# Editing an antibody against a clostridial HPr protein

The target is an HPr family phosphocarrier protein from Clostridia: MVKREVIFRCPEDMQMKAVAMLIQKASSFRSNIWLQSGERRANGKSLLGVMSLGIQDQAELEVTAEGPDEDDALETVVAYLESSELS

The starting antibody Fv, numbered sequentially along each chain, is: VH: QVQLVQSGAEVKKPGASVKVSCRASGYIFDDDVISWVRQAPGQGLEWMGWINPSNGYADYSQKLQGRVTMTTDTSTNTVYMELRTLQSDDTAVYYCARLSDSFDGGGFYLKSMVWGQGTTVTVSS VL: DVVMTQSPLSLPVTLGQPASISCRSSQSFGPGYGTKAPNWFQQGPGQSPRRLIYKISSRDSGVPDRFSGSGSGTDFTLKISRVEAEDVGVYYCMQMAGGILTFGGGTKVEIK

This is the structural model for those sequences.
């Protein structure tokens, strides 16, 4: 199990696109992936789950990955969340 | 493999509340969301709301907003739906359903859906 | 606000004959979060609903191949190639958007 804290970077009008792409990337891995925002935790592969976090630009998140590809999963998800390539 | 077991039938008077439980067996709640759907006698299916058991976030249908509360108890792997200020037209079978959503390049879709057995709630004076 | 409209409301069929149920969405399915292609459910008397079809045409686990789904845009169809006695019940189309489940009004399938 691996974890990392990140700052979510997203253009203001693009949060739902960013969430959709996050789920798409997370869903390509075999590991379980969780996102935590404050006291709220959600399954990082679930659109409804991630919507339940209400994350905005500059949100502080903790990403957790656990499974056979956990290192690659964590690196990919973190790189995406910190990227400005959403435009 | 996943089963949802709901609490038993209830008979209530107008103005009372009902709290229906939905317990998961065979898997952990914190991977999926639970939706609640009701069906009045001889009627179709009506969505009531959903809860994420892993964090307690719930969203309710606009029709029921203010009268419904959904909660979770992670130690017992159980979610609850409470409907307050019951009226005769709240008589229905109440279902919980576990939803898994996913993405496949063509879009988001409902990967799986597992229904509870239903709980009959009768509201009569 | 999506509305799912089914037709017919009642469908008496002869055993062994085909059946076809129509579902129309008030919005076209397109890309976006929470927008889903239709699901189809069967509900027998006194039973919980059972999913037959998801993603327009994919059969759920354990669903016989006499059930098929098709459609695009706003118009979708569930077909039963040869109706069997166990196929009686009410059929619903459904879409999920943003966690909201929107069901059609139902089609009651009966054996003549």
């Amino acid at each position: 199990m691996v974890k990392r804290e990140v700052i979510f970077r997203c253009p203001e009008d693009m949060q739902m696109k960013a969430v959709a792409m996050l789920i798409q990337k997370a869903s390509s891995f075999r590991s379980n992936i969780w996102l935590q925002s404050g006291e709220r935790r959600a399954n990082g592969k679930s659109l409804l789950g991630v919507m339940s976090l209400g994350i905005q630009d500059q949100a502080e998140l903790e990403v957790t990955a656990e499974g056979p590809d956990e290192d690659d999963a964590l690196e990919t998800v973190v790189a995406y969340l910190e990227s400005s390539e959403l435009s | 493999q996943v089963q949802l077991v709901q609490s038993g039938a209830e008979v209530k008077k107008p103005g009372a509340s009902v709290k229906v439980s939905c317990r998961a067996s065979g898997y952990i709640f914190d991977d999926d969301v639970i939706s609640w759907v009701r069906q009045a006698p001889g009627q179709g299916l009506e969505w009531m709301g959903w809860i994420n058991p892993s964090n307690g976030y719930a969203d309710y249908s606009q029709k029921l907003q203010g009268r419904v509360t959904m909660t979770t108890d992670t130690s017992t792997n159980t979610v609850y739906m409470e409907l307050r200020t019951l009226q005769s037209d709240d008589t229905a079978v109440y279902y919980c359903a576990r939803l898994s959503d996913s993405f496949d390049g063509g879009g988001f879709y409902l990967k799986s859906m597992v229904w509870g057995q239903g709980t009959t709630v009768t509201v009569s004076s | 606000d999506v509305v799912m409209t089914q037709s017919p409301l009642s469908l008496p069929v002869t055993l062994g004959q085909p059946a076809s149920i129509s579902c129309r969405s008030s919005q076209s399915f397109g890309p976006g979060y929470g927008t889903k292609a239709p699901n189809w459910f069967q509900q027998g008397p006194g039973q919980s609903p059972r999913r037959l079809i998801y993603k327009i045409s994919s059969r759920d686990s354990g669903v016989p191949d006499r059930f098929s789904g098709s459609g695009s845009g706003t118009d979708f169809t569930l077909k039963i190639s040869r109706v069997e006695a166990e196929d009686v019940g009410v059929y619903y189309c459904m879409q999920m958007a943003g966690g909201i489940l929107t069901f059609g009004g139902g089609t009651k399938v009966e054996i003549k």

All structures and binding outcomes here are computed, not measured.

## Mutant 1

The edits are heavy-chain valine 33 to glycine and phenylalanine 108 to glutamine. Val33 touches target Leu48, and Phe108 touches target Ala20, Ile23 and Leu47. The predicted outcome is a greatly destabilized complex. No reliable pose emerges, perhaps because both edits remove hydrophobic surface. The starting design remains the reference.

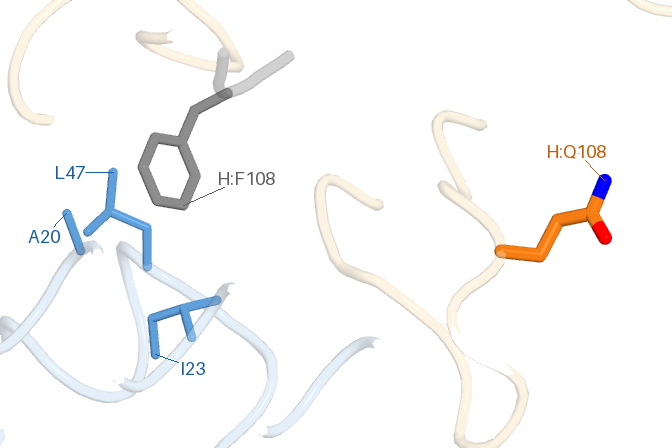
Heavy-chain phenylalanine 108 (gray) to glutamine (orange), overlaid on the earlier pose beside target Ala20, Ile23 and Leu47 (blue). Each close-up shows one of several predicted models, with close polar atoms joined by dashes; the text goes by what most predictions agree on, which may be fewer bonds.

## Mutant 2

Heavy-chain asparagine 55 goes to threonine and light-chain tyrosine 33 to glutamine. Asn55 touches target Arg40 and hydrogen-bonds to Ser52 and the Arg41 backbone; Tyr33 touches target Met16. The edits may leave the binder about equally potent, so the reference stays. Gln33 loses steady contact, but Thr55 reaches target Arg40 and Ser52, possibly compensating.

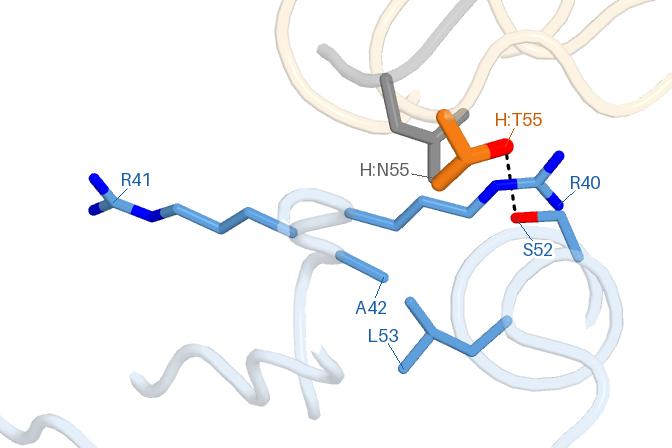
Heavy-chain asparagine 55 to threonine, with target Arg40, Arg41 and Ser52.

## Mutant 3

Heavy-chain phenylalanine 103, against target Gln24, goes to tyrosine, and light-chain tyrosine 33, against target Met16, to proline. With these edits, the modelled complex is tighter and becomes the reference. Tyr103 adds a hydrogen bond to Gln24, while Pro33 touches target Met16 and Ala20. The new hydroxyl or a stiffer loop could be responsible.

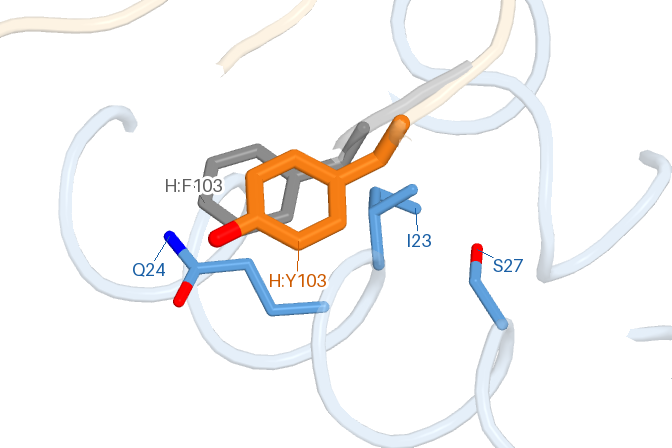
Heavy-chain phenylalanine 103 to tyrosine, with target Ile23, Gln24 and Ser27.

## Mutant 4

Heavy-chain aspartate 31, touching target Asn43, goes to histidine, and phenylalanine 108, on the target's Ala20, Ile23 and Leu47 patch, to leucine. Predicted binding surpasses the reference's, and both edits are kept. His31 meets target Asn32 and Trp34, and its backbone hydrogen-bonds to Asn43. Leu108 retains only Leu47, while heavy-chain Tyr103 gains target Ala20 but loses its Gln24 bond. Histidine's ring may suit the tryptophan surface.

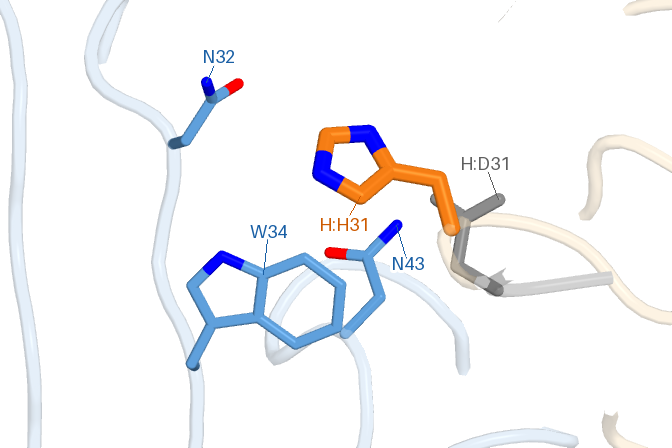
Heavy-chain aspartate 31 to histidine, with target Asn32, Trp34 and Asn43.

## Mutant 5

Heavy-chain serine 54 goes to leucine and aspartate 104 to serine. Ser54 hydrogen-bonds to the target's Arg41 backbone; Asp104 grazes target Gln24. According to the model, the pair likely diminishes binding greatly, and it is dropped. Ser104 makes no lasting contact. Leu54 rests against Arg41 but lacks the bonding hydroxyl, and heavy-chain Asp30 loses its salt bridge there, plausibly adding to the cost.

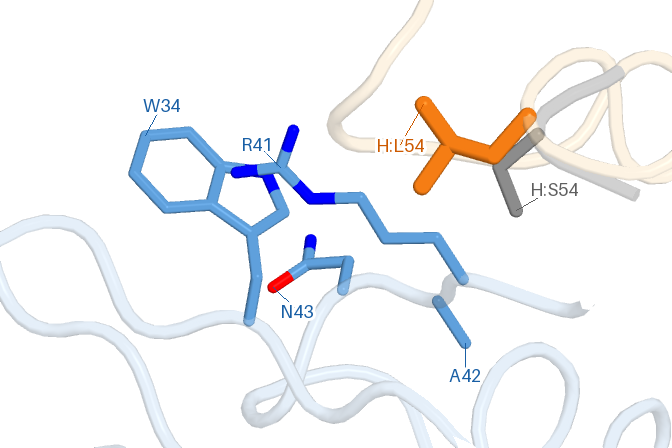
Heavy-chain serine 54 to leucine, with target Trp34, Arg41 and Asn43.

## Mutant 6

Heavy-chain aspartate 101 goes to asparagine and glycine 105 to threonine. Asp101 hydrogen-bonds to target Ser46 and the Leu47 and Leu48 backbone; Gly105 brushes target Gln24. The predicted grip loosens sharply, so the reference stands. Asn101 holds only Leu47, and Thr105 nothing steadily. A carboxylate probably suits the exposed backbone NH groups at this helix's start better than a neutral amide.

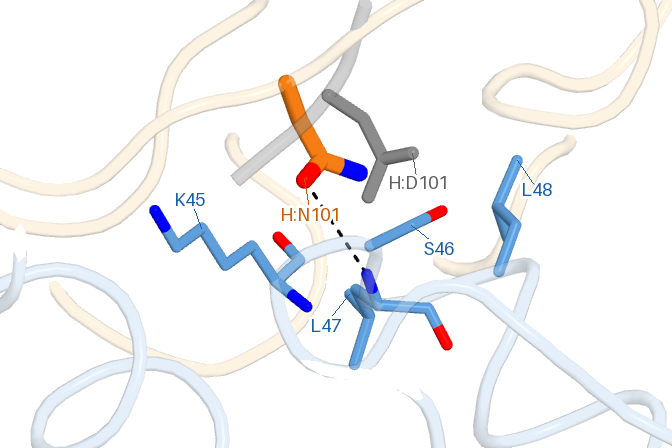
Heavy-chain aspartate 101 to asparagine, with target Ser46, Leu47 and Leu48.

## Mutant 7

Heavy-chain histidine 31, at target Asn32, Trp34 and Asn43, goes to aspartate, and serine 54, at the target's Arg41 backbone, to leucine. The computed outcome is a less stable complex, and neither edit stays. The pose shifts: Asp31 touches target Ala42 and Asn43, and Leu54 disengages. Losing the Trp34 contact and the bonds to Arg41 may explain this.

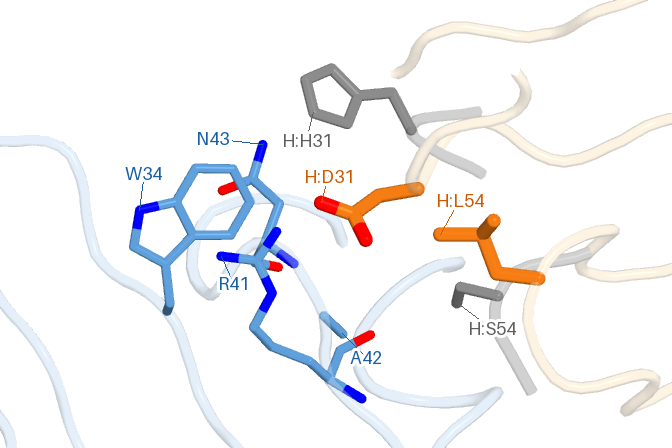
Heavy-chain histidine 31 to aspartate and serine 54 to leucine, with the old binder overlaid on the new pose near target Trp34, Arg41 and Asn43.

## Mutant 8

Heavy-chain tryptophan 50 goes to glycine and light-chain glycine 99 to alanine. Trp50 lies against target Leu48, which Gly99 only skims. The model suggests a far less potent binder, so both edits are discarded. Ala99 still skims Leu48, but Gly50 loses contact, probably leaving a cavity beside that leucine.

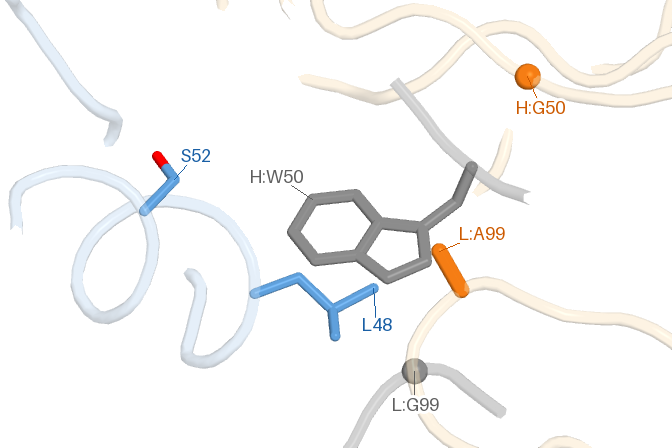
Heavy-chain tryptophan 50 to glycine and light-chain glycine 99 to alanine, with target Leu48 and Ser52.

## Mutant 9

Light-chain glycine 32 goes to aspartate and lysine 36 to leucine. Neither original residue touches the target steadily. When these edits are introduced, the predicted complex is tighter and becomes the reference. The new residues also lack steady contacts, so any effect seems indirect. Elsewhere, heavy-chain Asp101 gains packing against target Leu47, and light-chain Met96 against target Leu48.

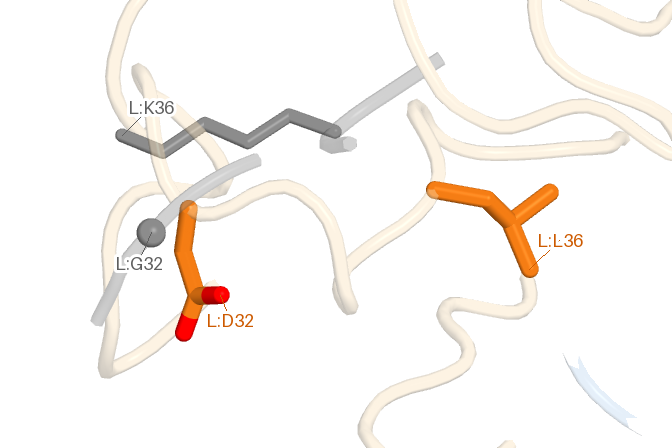
Light-chain glycine 32 to aspartate and lysine 36 to leucine, with no target residue near enough to show.

## Mutant 10

Heavy-chain histidine 31, at target Trp34 and Asn43, goes to aspartate; light-chain glycine 30, without steady contact, also goes to aspartate. Computed binding trails that of the reference, which stays. Light-chain Asp30 remains unengaged. Asp31 bonds to Asn43 but misses Trp34, and heavy-chain Asp30 and Ser54 lose their bonds to target Arg41. This again suggests that histidine fits better.

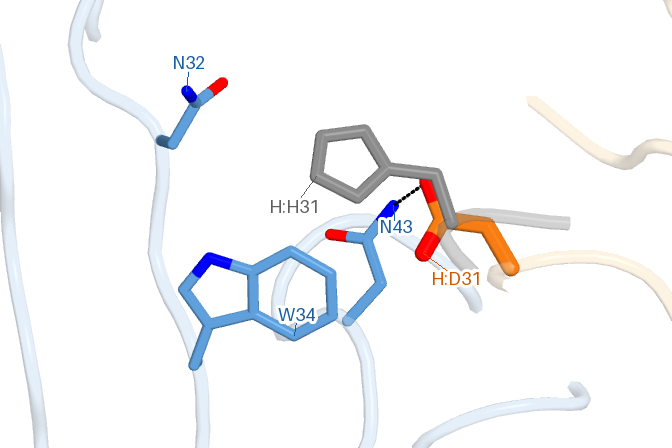
Heavy-chain histidine 31 to aspartate, with target Asn32, Trp34 and Asn43.

## Mutant 11

Heavy-chain valine 33, against target Leu48, goes to glutamine, and asparagine 52, hydrogen-bonded to target Ser52, to aspartate. The model indicates that binding likely falls steeply, and the pair is dropped. Both contacts survive, and Gln33 adds a bond to target Ser46, so contacts do not explain the result. Burying polar or charged groups may be costly.

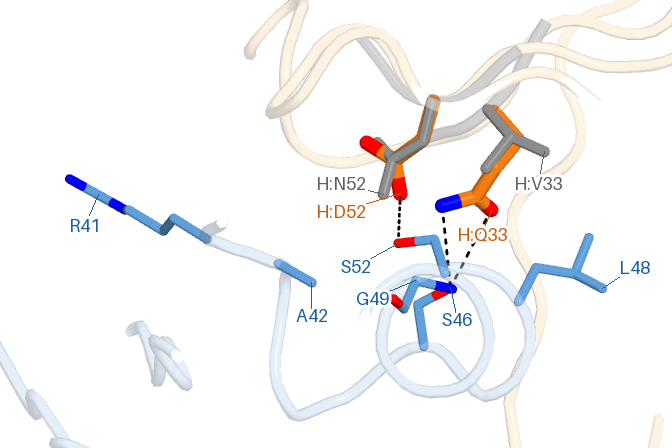
Heavy-chain asparagine 52 to aspartate and valine 33 to glutamine, with target Ser46, Leu48 and Ser52.

## Mutant 12

Heavy-chain serine 54, bonded to the target's Arg41 backbone, goes to threonine, as does light-chain glycine 98, which grazes target Leu48 and Met51. The modelled grip loosens greatly, so the reference holds. In a shifted pose, Thr98 meets target Met16, Thr54 disengages, and heavy-chain Asp30 and His31 lose their partners. Either added bulk could be displacing the antibody.

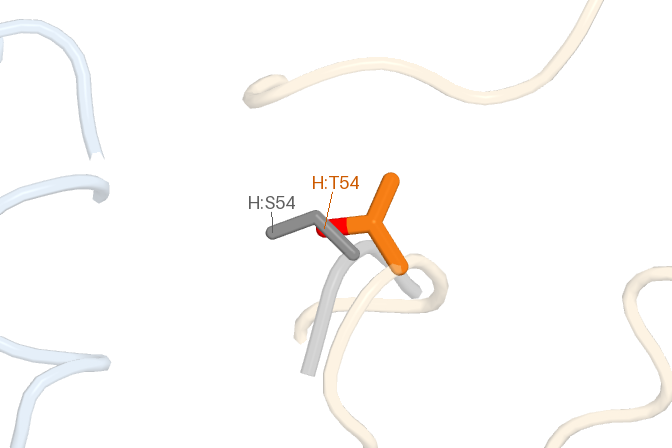
Heavy-chain serine 54 to threonine, with the old binder overlaid on the new pose and no target residue near enough to show.

## Mutant 13

Heavy-chain asparagine 55 goes to glutamate and tyrosine 57 to aspartate. Both original residues contact target Arg40 and Ser52, and Asn55 also bonds to the Arg41 backbone. The predicted outcome is strong destabilization, and the edits are dropped. Asp57 forms a salt bridge with Arg40, which Glu55 hardly reaches. Charge pairing apparently cannot replace the lost hydrogen bonds and ring packing.

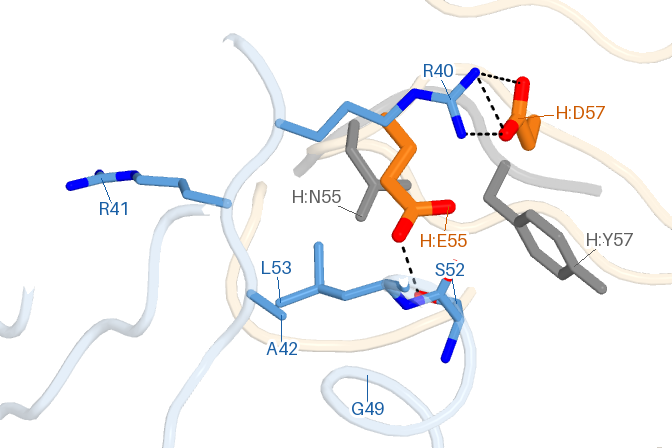
Heavy-chain asparagine 55 to glutamate and tyrosine 57 to aspartate, with target Arg40, Arg41 and Ser52.

## Mutant 14

Heavy-chain asparagine 55, at target Arg40, Arg41 and Ser52, goes to aspartate, and light-chain proline 33, against target Met16 and Lys17, to glycine. The edits may render the binder less potent, as modelled, and are not kept. Asp55 trades its hydrogen bonds for an Arg40 salt bridge, while Gly33 only brushes the target. Packing around target Leu48 also changes, so the cause may be shared.

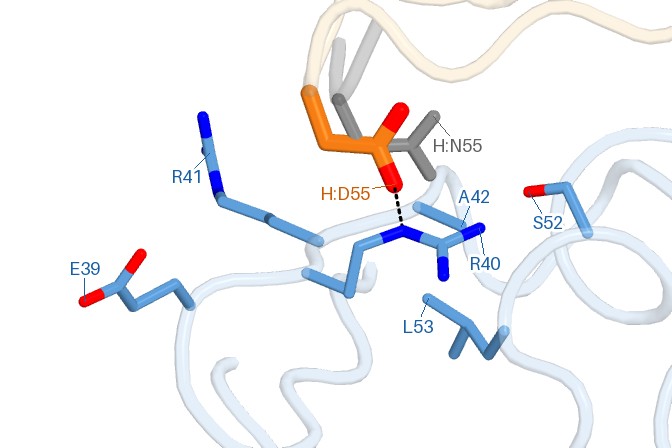
Heavy-chain asparagine 55 to aspartate, with target Arg40, Arg41 and Ser52.

## Mutant 15

Heavy-chain isoleucine 28, grazing target Asn32, goes to serine, and valine 33, against target Leu48, to isoleucine. With these edits, the predicted complex is much weaker, and the reference stays. Ser28 loses contact and Ile33 still touches Leu48, which hardly explains so large a drop. Position 33 may need valine's exact size.

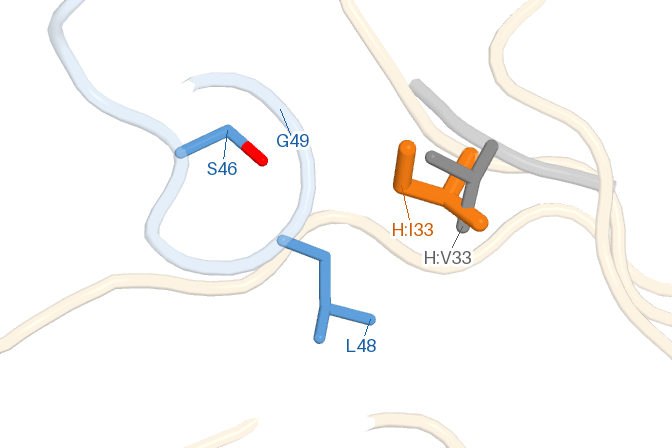
Heavy-chain valine 33 to isoleucine, with target Ser46, Leu48 and Gly49.

## What the predictions favor

The best design is mutant 9, predicted to bind far better than the start. It carries heavy-chain His31, Tyr103 and Leu108 with light-chain Asp32, Pro33 and Leu36: VH: QVQLVQSGAEVKKPGASVKVSCRASGYIFDHDVISWVRQAPGQGLEWMGWINPSNGYADYSQKLQGRVTMTTDTSTNTVYMELRTLQSDDTAVYYCARLSDSYDGGGLYLKSMVWGQGTTVTVSS VL: DVVMTQSPLSLPVTLGQPASISCRSSQSFGPDPGTLAPNWFQQGPGQSPRRLIYKISSRDSGVPDRFSGSGSGTDFTLKISRVEAEDVGVYYCMQMAGGILTFGGGTKVEIK

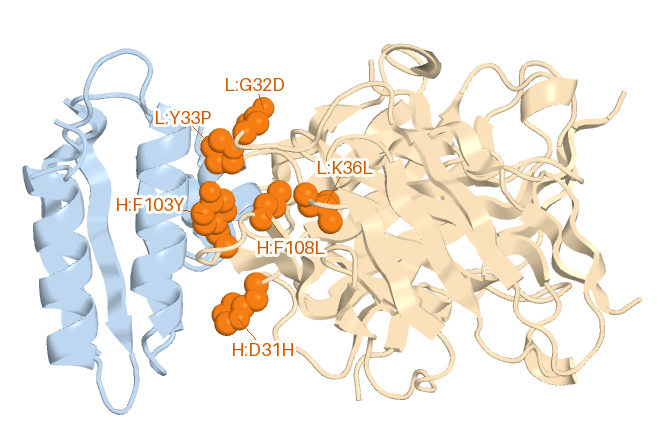
The final complex, with the target pale blue, the binder pale orange and changed side chains as orange spheres.

Because edits came in pairs, individual preferences are inferences. The predictions favor hydrophobic cover for target Leu47 and Leu48, from heavy-chain Val33, Trp50 and Leu108 and light-chain Met96, with heavy-chain Asp101's carboxylate anchoring target Ser46 and the adjoining backbone.

Around target Arg40, Arg41 and Ser52, they favor small, neutral hydrogen bonders at heavy-chain 52, 54 and 55, flanked by Asp30's salt bridge and Tyr57's ring. Rings also suit the edges: heavy-chain His31 at target Trp34, heavy-chain Tyr103 at target Ala20 and Ile23, and light-chain Pro33 at target Met16 and Lys17.

On the heavy chain, the predictions argue against replacing Val33, removing Trp50's ring, enlarging Ser54, neutralizing Asp101, or adding acids at 31, 52, 55 or 57, even when a new salt bridge results.